Side-chain swaps in a nanobody against a Pseudomonas DUF1090 protein

The binder covered a mostly helical surface of a DUF1090 domain-containing protein from Pseudomonas, where polar and charged side chains lay among a few hydrophobic ones. All structures and binding outcomes here were computed, and none was measured in an assay.

Target: MRVFAACLPSVLLIQPMTASAAEARSTVPDDVSSYVIKRNNCDSLRGDIPEQDPADPDNIHRLASEANKYCKGTDQQLKQLKEKYAENESVLKRLSGYEEHIEADMSQ

Starting nanobody: EVQLVESGGGVVQPGGSLRLSCVASRITVSDNVMAWYRQTPGNQRDWLATILIDGNTIYADSVKGRFTVSRDNAKNTVYLQMNSLRPEDTALYYCRDKTGSYWGQGTLVTVSS

This is the structural model for those sequences.
């Protein structure tokens, strides 16, 4: 008599993990979301500066001033968020696309 | 796939106004940095205006005070209001999602007397 032949019901009970996976459709934590907004603004502005005419200092200065507002502190914030969420694969994947140590290039 | 569709281009006299629209699909305009560029034949695309995720706006010197970028989140649309148009504003105008690096196909603006 195979008593363990009834193990299929136990495997099928893993269905609740599918429901937990469905709940993983939730947005990232608020501090990660705020960082993403700030960093995406930072990356867009700092990426614009090399596209400008070097002889047109007004556009470059305007873009650099605005980029500094968004980029300041983002190197440390990224490090801290990766440490805080070290066990959260979804958050780490979301943060993995950001270049580290970008503020050194922003120094005036 | 992300699509950006510009419209509202046309022929206008100097001193006139036009409003360009950029309707986005597969992205949300308020979650992305959106920008307007223009291009004349034989030249690279020139940056004109940016609207940031928080709604803050930035303009190139050549258009500041004449052009206004805005968005309508309910319509998923970015606008470029162009006032006091000059013949040198004649160009193909592009919308860009700077966050994802996507471009529209462009809309032609012709300013001529």
């Amino acid at each position: 008599m195979r008593v363990f032949a009834a193990c299929l019901p136990s495997v099928l009970l893993i269905q609740p993990m599918t429901a937990s996976a469905a709940e993983a459709r939730s947005t990232v934590p608020d501090d990660v979301s705020s960082y993403v907004i700030k960093r995406n603004n930072c990356d867009s502005l700092r990426g614009d500066i090399p596209e400008q005419d070097p002889a047109d200092p007004d556009n470059i200065h305007r873009l650099a001033s605005e980029a500094n507002k968004y980029c300041k502190g983002t190197d440390q914030q990224l490090k801290q968020l990766k440490e805080k969420y070290a066990e959260n694969e979804s958050v780490l994947k979301r943060l993995s696309g950001y270049e580290e140590h970008i503020e050194a290039d922003m120094s005036q | 796939e992300v699509q950006l569709v510009e419209s509202g281009g046309g022929v206008v006299q100097p001193g006139g106004s036009l409003r360009l629209s950029c309707v986005a699909s597969r992205i949300t305009v308020s979650d992305n940095v959106m920008a307007w560029y223009r291009q004349t034949p034989g030249n690279q695309r020139d940056w004109l205006a940016t609207i940031l995720i928080d709604g803050n706006t930035i303009y190139a010197d050549s258009v500041k005070g004449r052009f206004t970028v805005s968005r309508d989140n309910a319509k998923n649309t970015v606008y470029l209001q162009m006032n006091s148009l000059r013949p040198e504003d004649t160009a193909l105008y592009y919308c860009r999602d700077k966050t994802g690096s996507y471009w529209g196909q462009g809309t032609l603006v012709t300013v001529s007397s």

Numbering ran sequentially along each chain, without an antibody scheme. Each round made swaps in the parent, the best design so far, which was kept unless a replacement is stated.

Round 1 made V33A in CDR1, where valine lay against target Asn41 and Ser44. The predicted interaction suffered. Alanine only grazed target Ser44, probably being too short to fill the space in this parent.

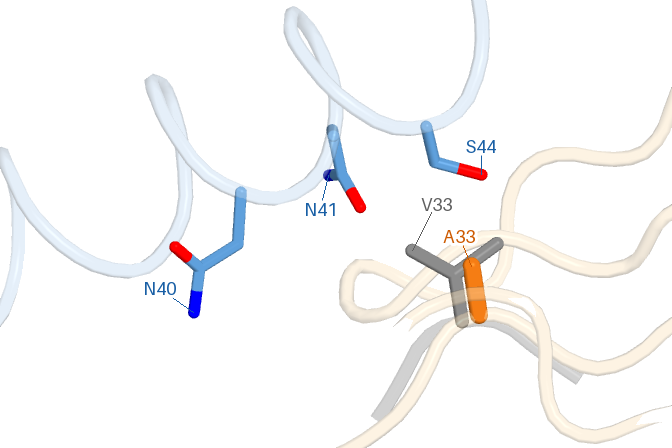
V33A near target Asn40, Asn41 and Ser44, with the old side chain gray, the new one orange and target residues blue. Here and below, any dashes link polar atoms that lie close in one sampled model; the description keeps to bonds found in a majority of the models.

Round 2 made I58K in CDR2, where isoleucine rested on target Leu45, Arg62 and Glu66. The modelled effect was highly unfavorable for binding, and the binder could not be placed reliably. Lysine may have put a positive charge too near target Arg62 while giving up a compact hydrophobic contact.

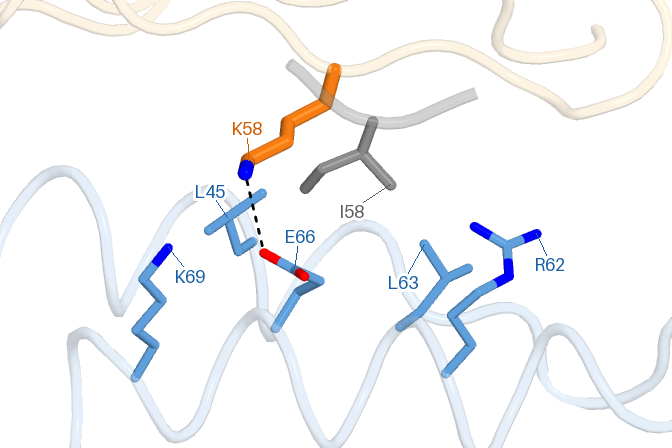
I58K with target Leu45, Arg62, Glu66 and Lys69.

Round 3 made I53Q in CDR2, where isoleucine met target Ile37 and its backbone hydrogen-bonded to target Asn41. The swap sharply reduced predicted binding. Glutamine only brushed target Ile37, Asn40 and Asn41, and the hydrogen bond disappeared, suggesting that a flexible polar chain seated the loop poorly.

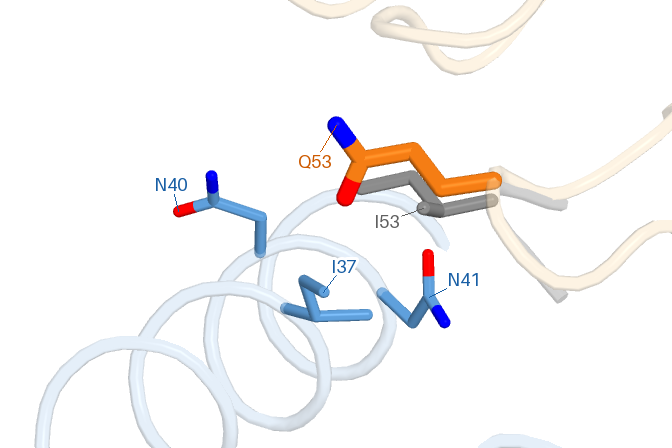
I53Q with target Ile37, Asn40 and Asn41.

Round 4 made T50N+I53D in CDR2, replacing a threonine that grazed target Asp48 and the isoleucine against target Ile37. The pair was a major setback for computed binding and left the placement uncertain. A charge beside target Ile37 was a plausible cost, although neither swap was tested alone.

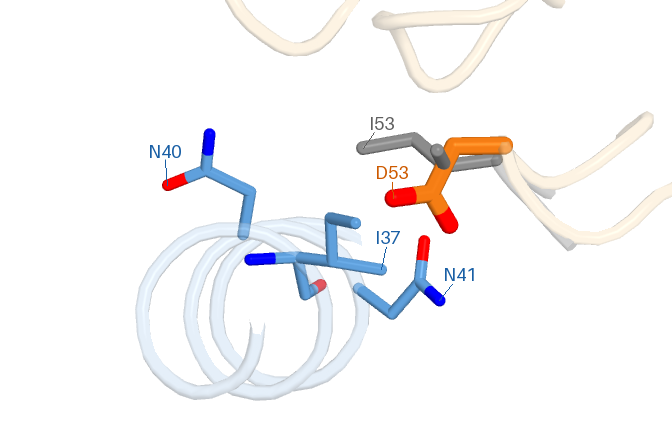
I53D near target Ile37, Asn40 and Asn41, with the variant laid onto the parent's pose.

Round 5 made L52H+R96N. Leu52 in CDR2 lay against target Asn41, Leu45 and Tyr70, and Arg96 in CDR3 formed a salt bridge with target Glu51. The predicted interaction suffered badly, with no dependable binding geometry. Losing the hydrophobic side chain, the positive charge or both could have been responsible.

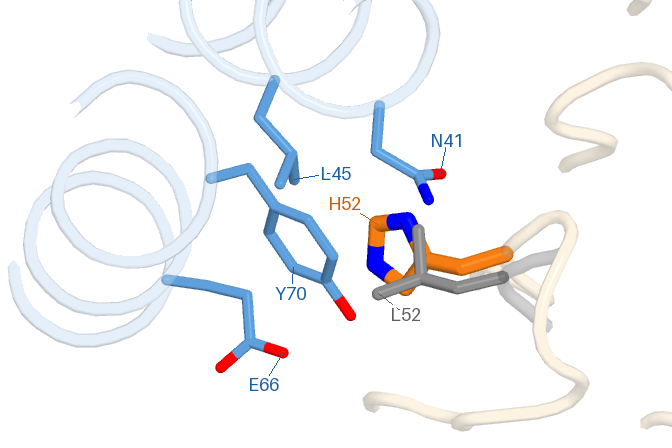
L52H with target Asn41, Leu45, Glu66 and Tyr70.

Round 6 made V33P, replacing the valine against target Asn41 and Ser44. The modelled effect was favorable for binding, and the variant became the parent. Proline kept only the contact with target Ser44, so contacts did not explain the gain. Its ring may have held CDR1 in a useful shape.

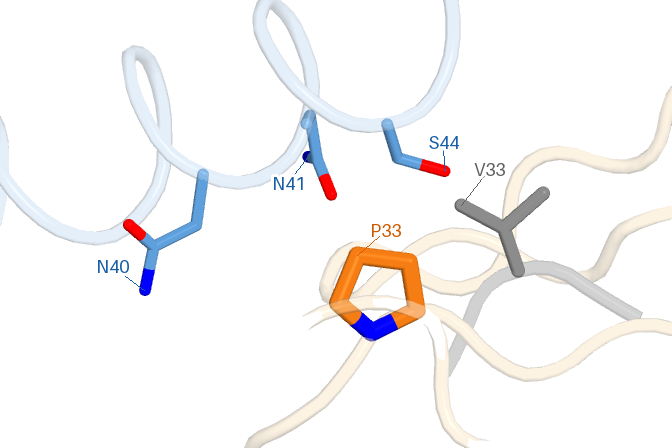
V33P with target Asn40, Asn41 and Ser44.

Round 7 made I53Y, where isoleucine now touched both target Ile37 and Asn41. Predicted binding fell steeply. Tyrosine still met target Ile37 and kept the backbone hydrogen bond, but binder Asp54 and Ile58 no longer pressed against target Tyr70 and Arg62, respectively. The bulky ring may have nudged CDR2 out of position.

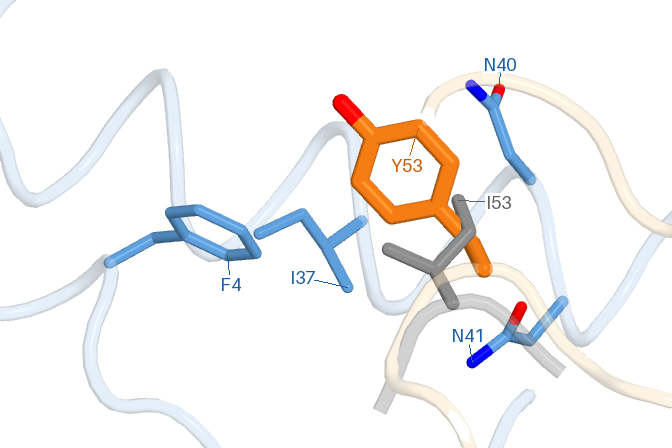
I53Y with target Phe4, Ile37, Asn40 and Asn41.

Round 8 made T50I+L52F+I58L. Thr50 skimmed target Ser44 and Asp48, while Leu52 and Ile58 both met target Leu45. The combination was a severe setback for computed binding and gave no trustworthy placement. All the new residues were hydrophobic, which suggested that shape also mattered.

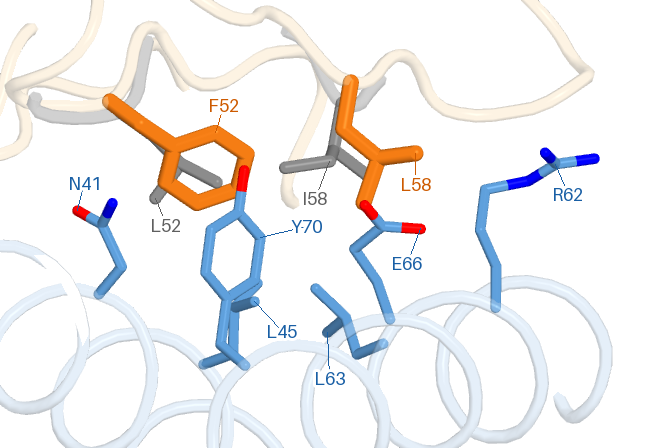
L52F and I58L with target Asn41, Leu45, Arg62, Glu66 and Tyr70.

Round 9 made P33L+L52H+K98S. Pro33 and CDR3 Lys98 touched target Ser44, Lys98 also paired with target Asp48, and Leu52 met target Asn41, Leu45 and Tyr70. The predicted interaction suffered greatly, and the complex was left unresolved. Histidine at 52, shared with round 5, may have been too polar for that patch, but it was never isolated.

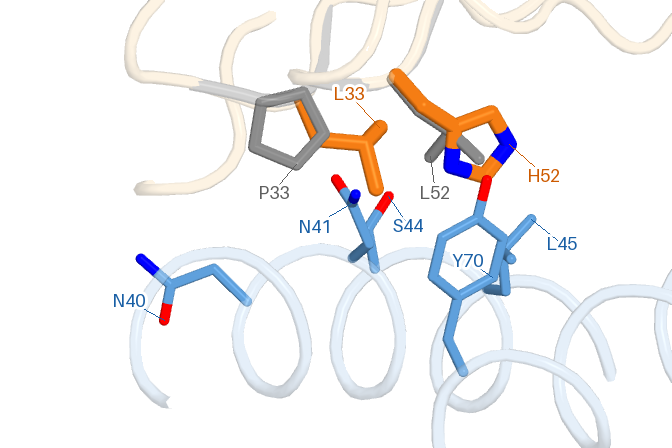
L52H and P33L near target Asn41, Ser44, Leu45 and Tyr70, with the variant laid onto the parent's pose.

Round 10 made I53T+D54L, replacing the isoleucine against target Ile37 and Asn41 and an aspartate hydrogen-bonded to target Tyr70. The modelled effect was strongly unfavorable for binding. Threonine added a hydrogen bond to target Asn41 but lost target Ile37, and leucine found no lasting partner. Binder Tyr37 and Asn56 also lost hydrogen bonds to target Glu51 and Glu66. The added bond evidently did not offset the losses.

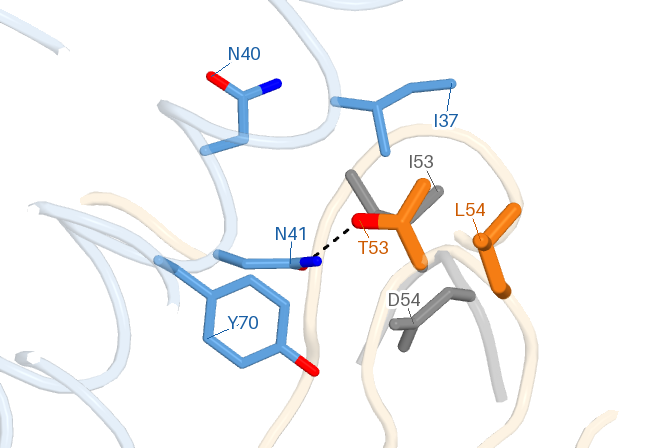
I53T and D54L with target Ile37, Asn40, Asn41 and Tyr70.

Round 11 made T50L+L52M+D54G. Thr50 skimmed target Ser44 and Asp48, Leu52 met target Asn41, Leu45 and Tyr70, and Asp54 bonded to target Tyr70. These swaps left predicted binding about as it was, and the parent stayed. Leu50 reached target Leu45, and Met52 kept the old contacts and added target Glu66. That packing may have balanced the hydrogen bonds lost at binder positions 37, 54 and 56.

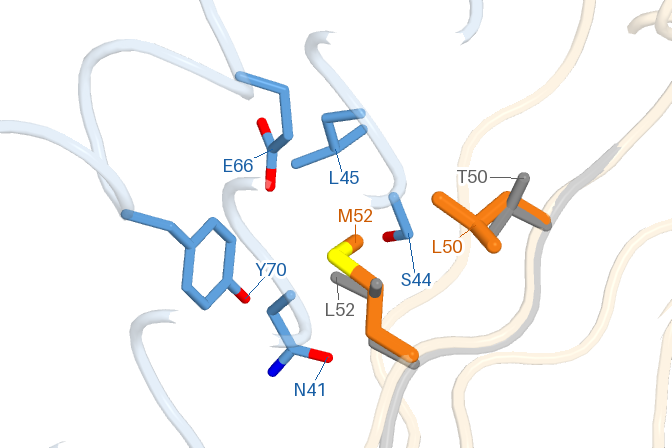
L52M and T50L near target Asn41, Leu45, Glu66 and Tyr70, with the parent laid onto the new pose.

Round 12 made D31E+R96K+K98L. The old residues formed salt bridges with target Arg25, Glu51 and Asp48, respectively, and Lys98 also touched target Ser44. The set was an improvement for computed binding and became the parent. Glu31 had no stable partner, Lys96 took over the bridge to target Asp48, and Leu98 lay against target Ser44 and Asp48. In the binder framework, Tyr37 moved its hydrogen bond from target Glu51 to Gln52, and Gln44 reached target Asp53. Relocating the bridge may have seated the framework better.

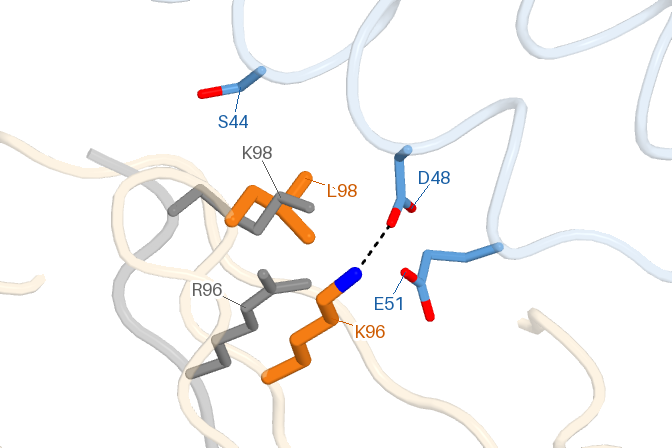
K98L and R96K with target Ser44, Asp48 and Glu51.

Round 13 made L98S, replacing the leucine against target Ser44 and Asp48. The predicted interaction suffered. Serine hydrogen-bonded to both residues, but binder Tyr37 lost its bond to target Gln52, and CDR2 lost packing against target Arg62 and Tyr70. In this parent, the local gains apparently cost fit elsewhere.

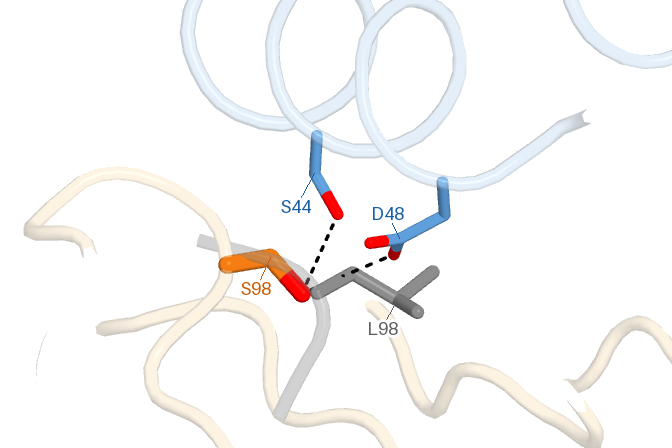
L98S with target Ser44 and Asp48.

Round 14 made E31D in CDR1, where glutamate had no persistent target contact. The modelled effect was roughly neutral for binding, and the parent was kept. Aspartate found no partner either, suggesting that the gain in round 12 came from the CDR3 swaps.

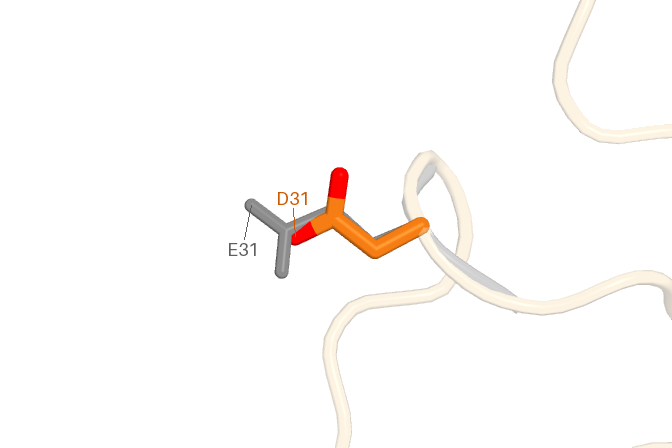
E31D, with no target residue close enough to be drawn.

Round 15 made L98Y, again replacing the leucine against target Ser44 and Asp48. The swap reduced predicted binding. Tyrosine left both residues for target Asn40, probably because its ring did not fit the original space.

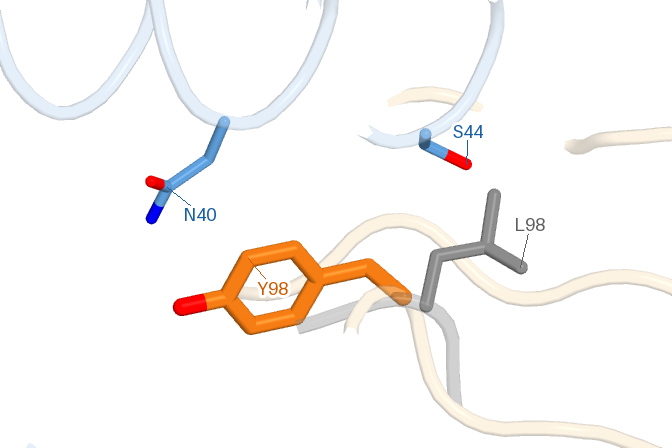
L98Y near target Asn40 and Ser44, with the parent laid onto the new pose.

Round 16 made I53V+D54N+I58V. Ile53 met target Ile37 and Asn41, Asp54 bonded to target Tyr70, and Ile58 lay against target Leu45, Arg62 and Glu66. Although conservative, the set was a large setback for computed binding, with no credible docking arrangement. Shortening both isoleucines may have loosened CDR2, though Asn54 could also have contributed.

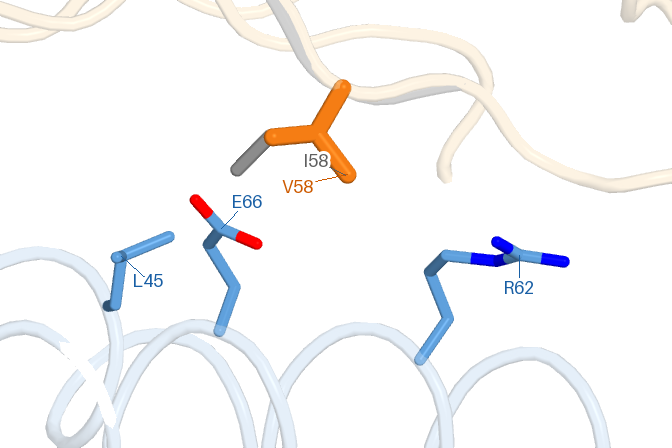
I58V near target Leu45, Arg62 and Glu66, with the variant laid onto the parent's pose.

Round 17 made P33A+L98S, where both old residues touched target Ser44 and Leu98 also met target Asp48. The predicted interaction benefited, and the variant became the parent. Ala33 grazed target Asn41 and Ser44, while Ser98 touched target Ser44 and hydrogen-bonded to target Asp48. Binder framework residues Tyr37, Arg45 and Asp46 gained hydrogen bonds to target Asp48, Asp53 and Gln52, respectively. Ala33 and Ser98 had each fared worse as single swaps in earlier parents, so their value depended on context. Together, the small side chains may have let the framework settle closer.

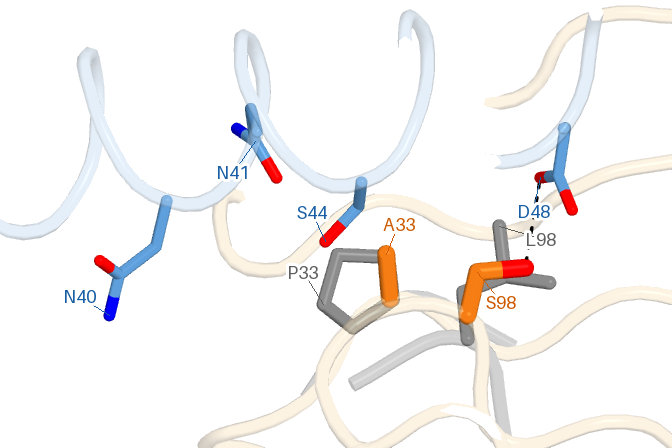
L98S and P33A with target Asn40, Asn41, Ser44 and Asp48.

Round 18 made I53P, where isoleucine lay against target Ile37, Asn40 and Asn41 and its backbone bonded to target Asn41. The modelled effect was highly unfavorable for binding. The binder shifted, proline met target Tyr70 instead, and framework contacts with target Asp48 and Asp53 were lost. Proline lacks a backbone NH and restricts loop shape, either of which could have broken the anchor.

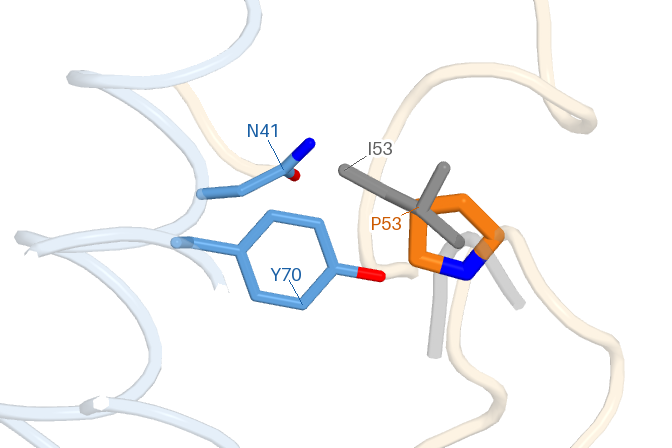
I53P near target Asn41 and Tyr70, with the parent laid onto the new pose.

The best design was that of round 17, which differed from the start by D31E+V33A+R96K+K98S. Its predicted binding was far better than the starting nanobody's, and its interface was modelled with confidence.

Final nanobody: EVQLVESGGGVVQPGGSLRLSCVASRITVSENAMAWYRQTPGNQRDWLATILIDGNTIYADSVKGRFTVSRDNAKNTVYLQMNSLRPEDTALYYCKDSTGSYWGQGTLVTVSS

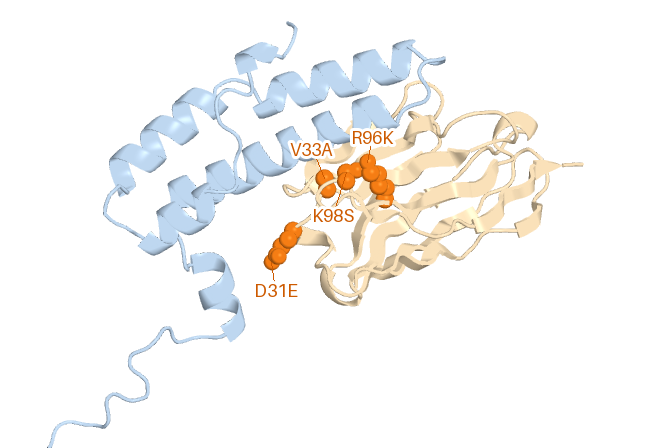
The whole final complex, with the target pale blue, the binder pale orange and side chains that differ from the start as orange spheres.

Overall, the predictions favored a closely fitted hydrophobic CDR2. Binder Ile53 lay against target Ile37, with its backbone bonded to target Asn41, and every variant that replaced it fared far worse. Position 52 suited leucine against target Leu45 and Tyr70, with methionine tolerated in one combination, and position 58 was best left as isoleucine near target Glu66. Binder Asp54 bonded to target Tyr70, although one variant did without it at no net cost.

Around target Ser44 and Asp48, the predictions favored lysine at binder position 96 for the salt bridge, together with small residues at 33 and 98, alanine and serine, used as a pair. Binder framework residues Tyr37 and Gln44 through Trp47 extended the interface over target Asp48 and the Gln52–Asp53 loop, although they were never varied. Position 31 accepted either acidic residue. The predictions argued against glutamine, tyrosine or proline at 53, lysine at 58 and tyrosine at 98, and less directly against histidine at 52 or reshaping several CDR2 hydrophobic side chains that included Ile58.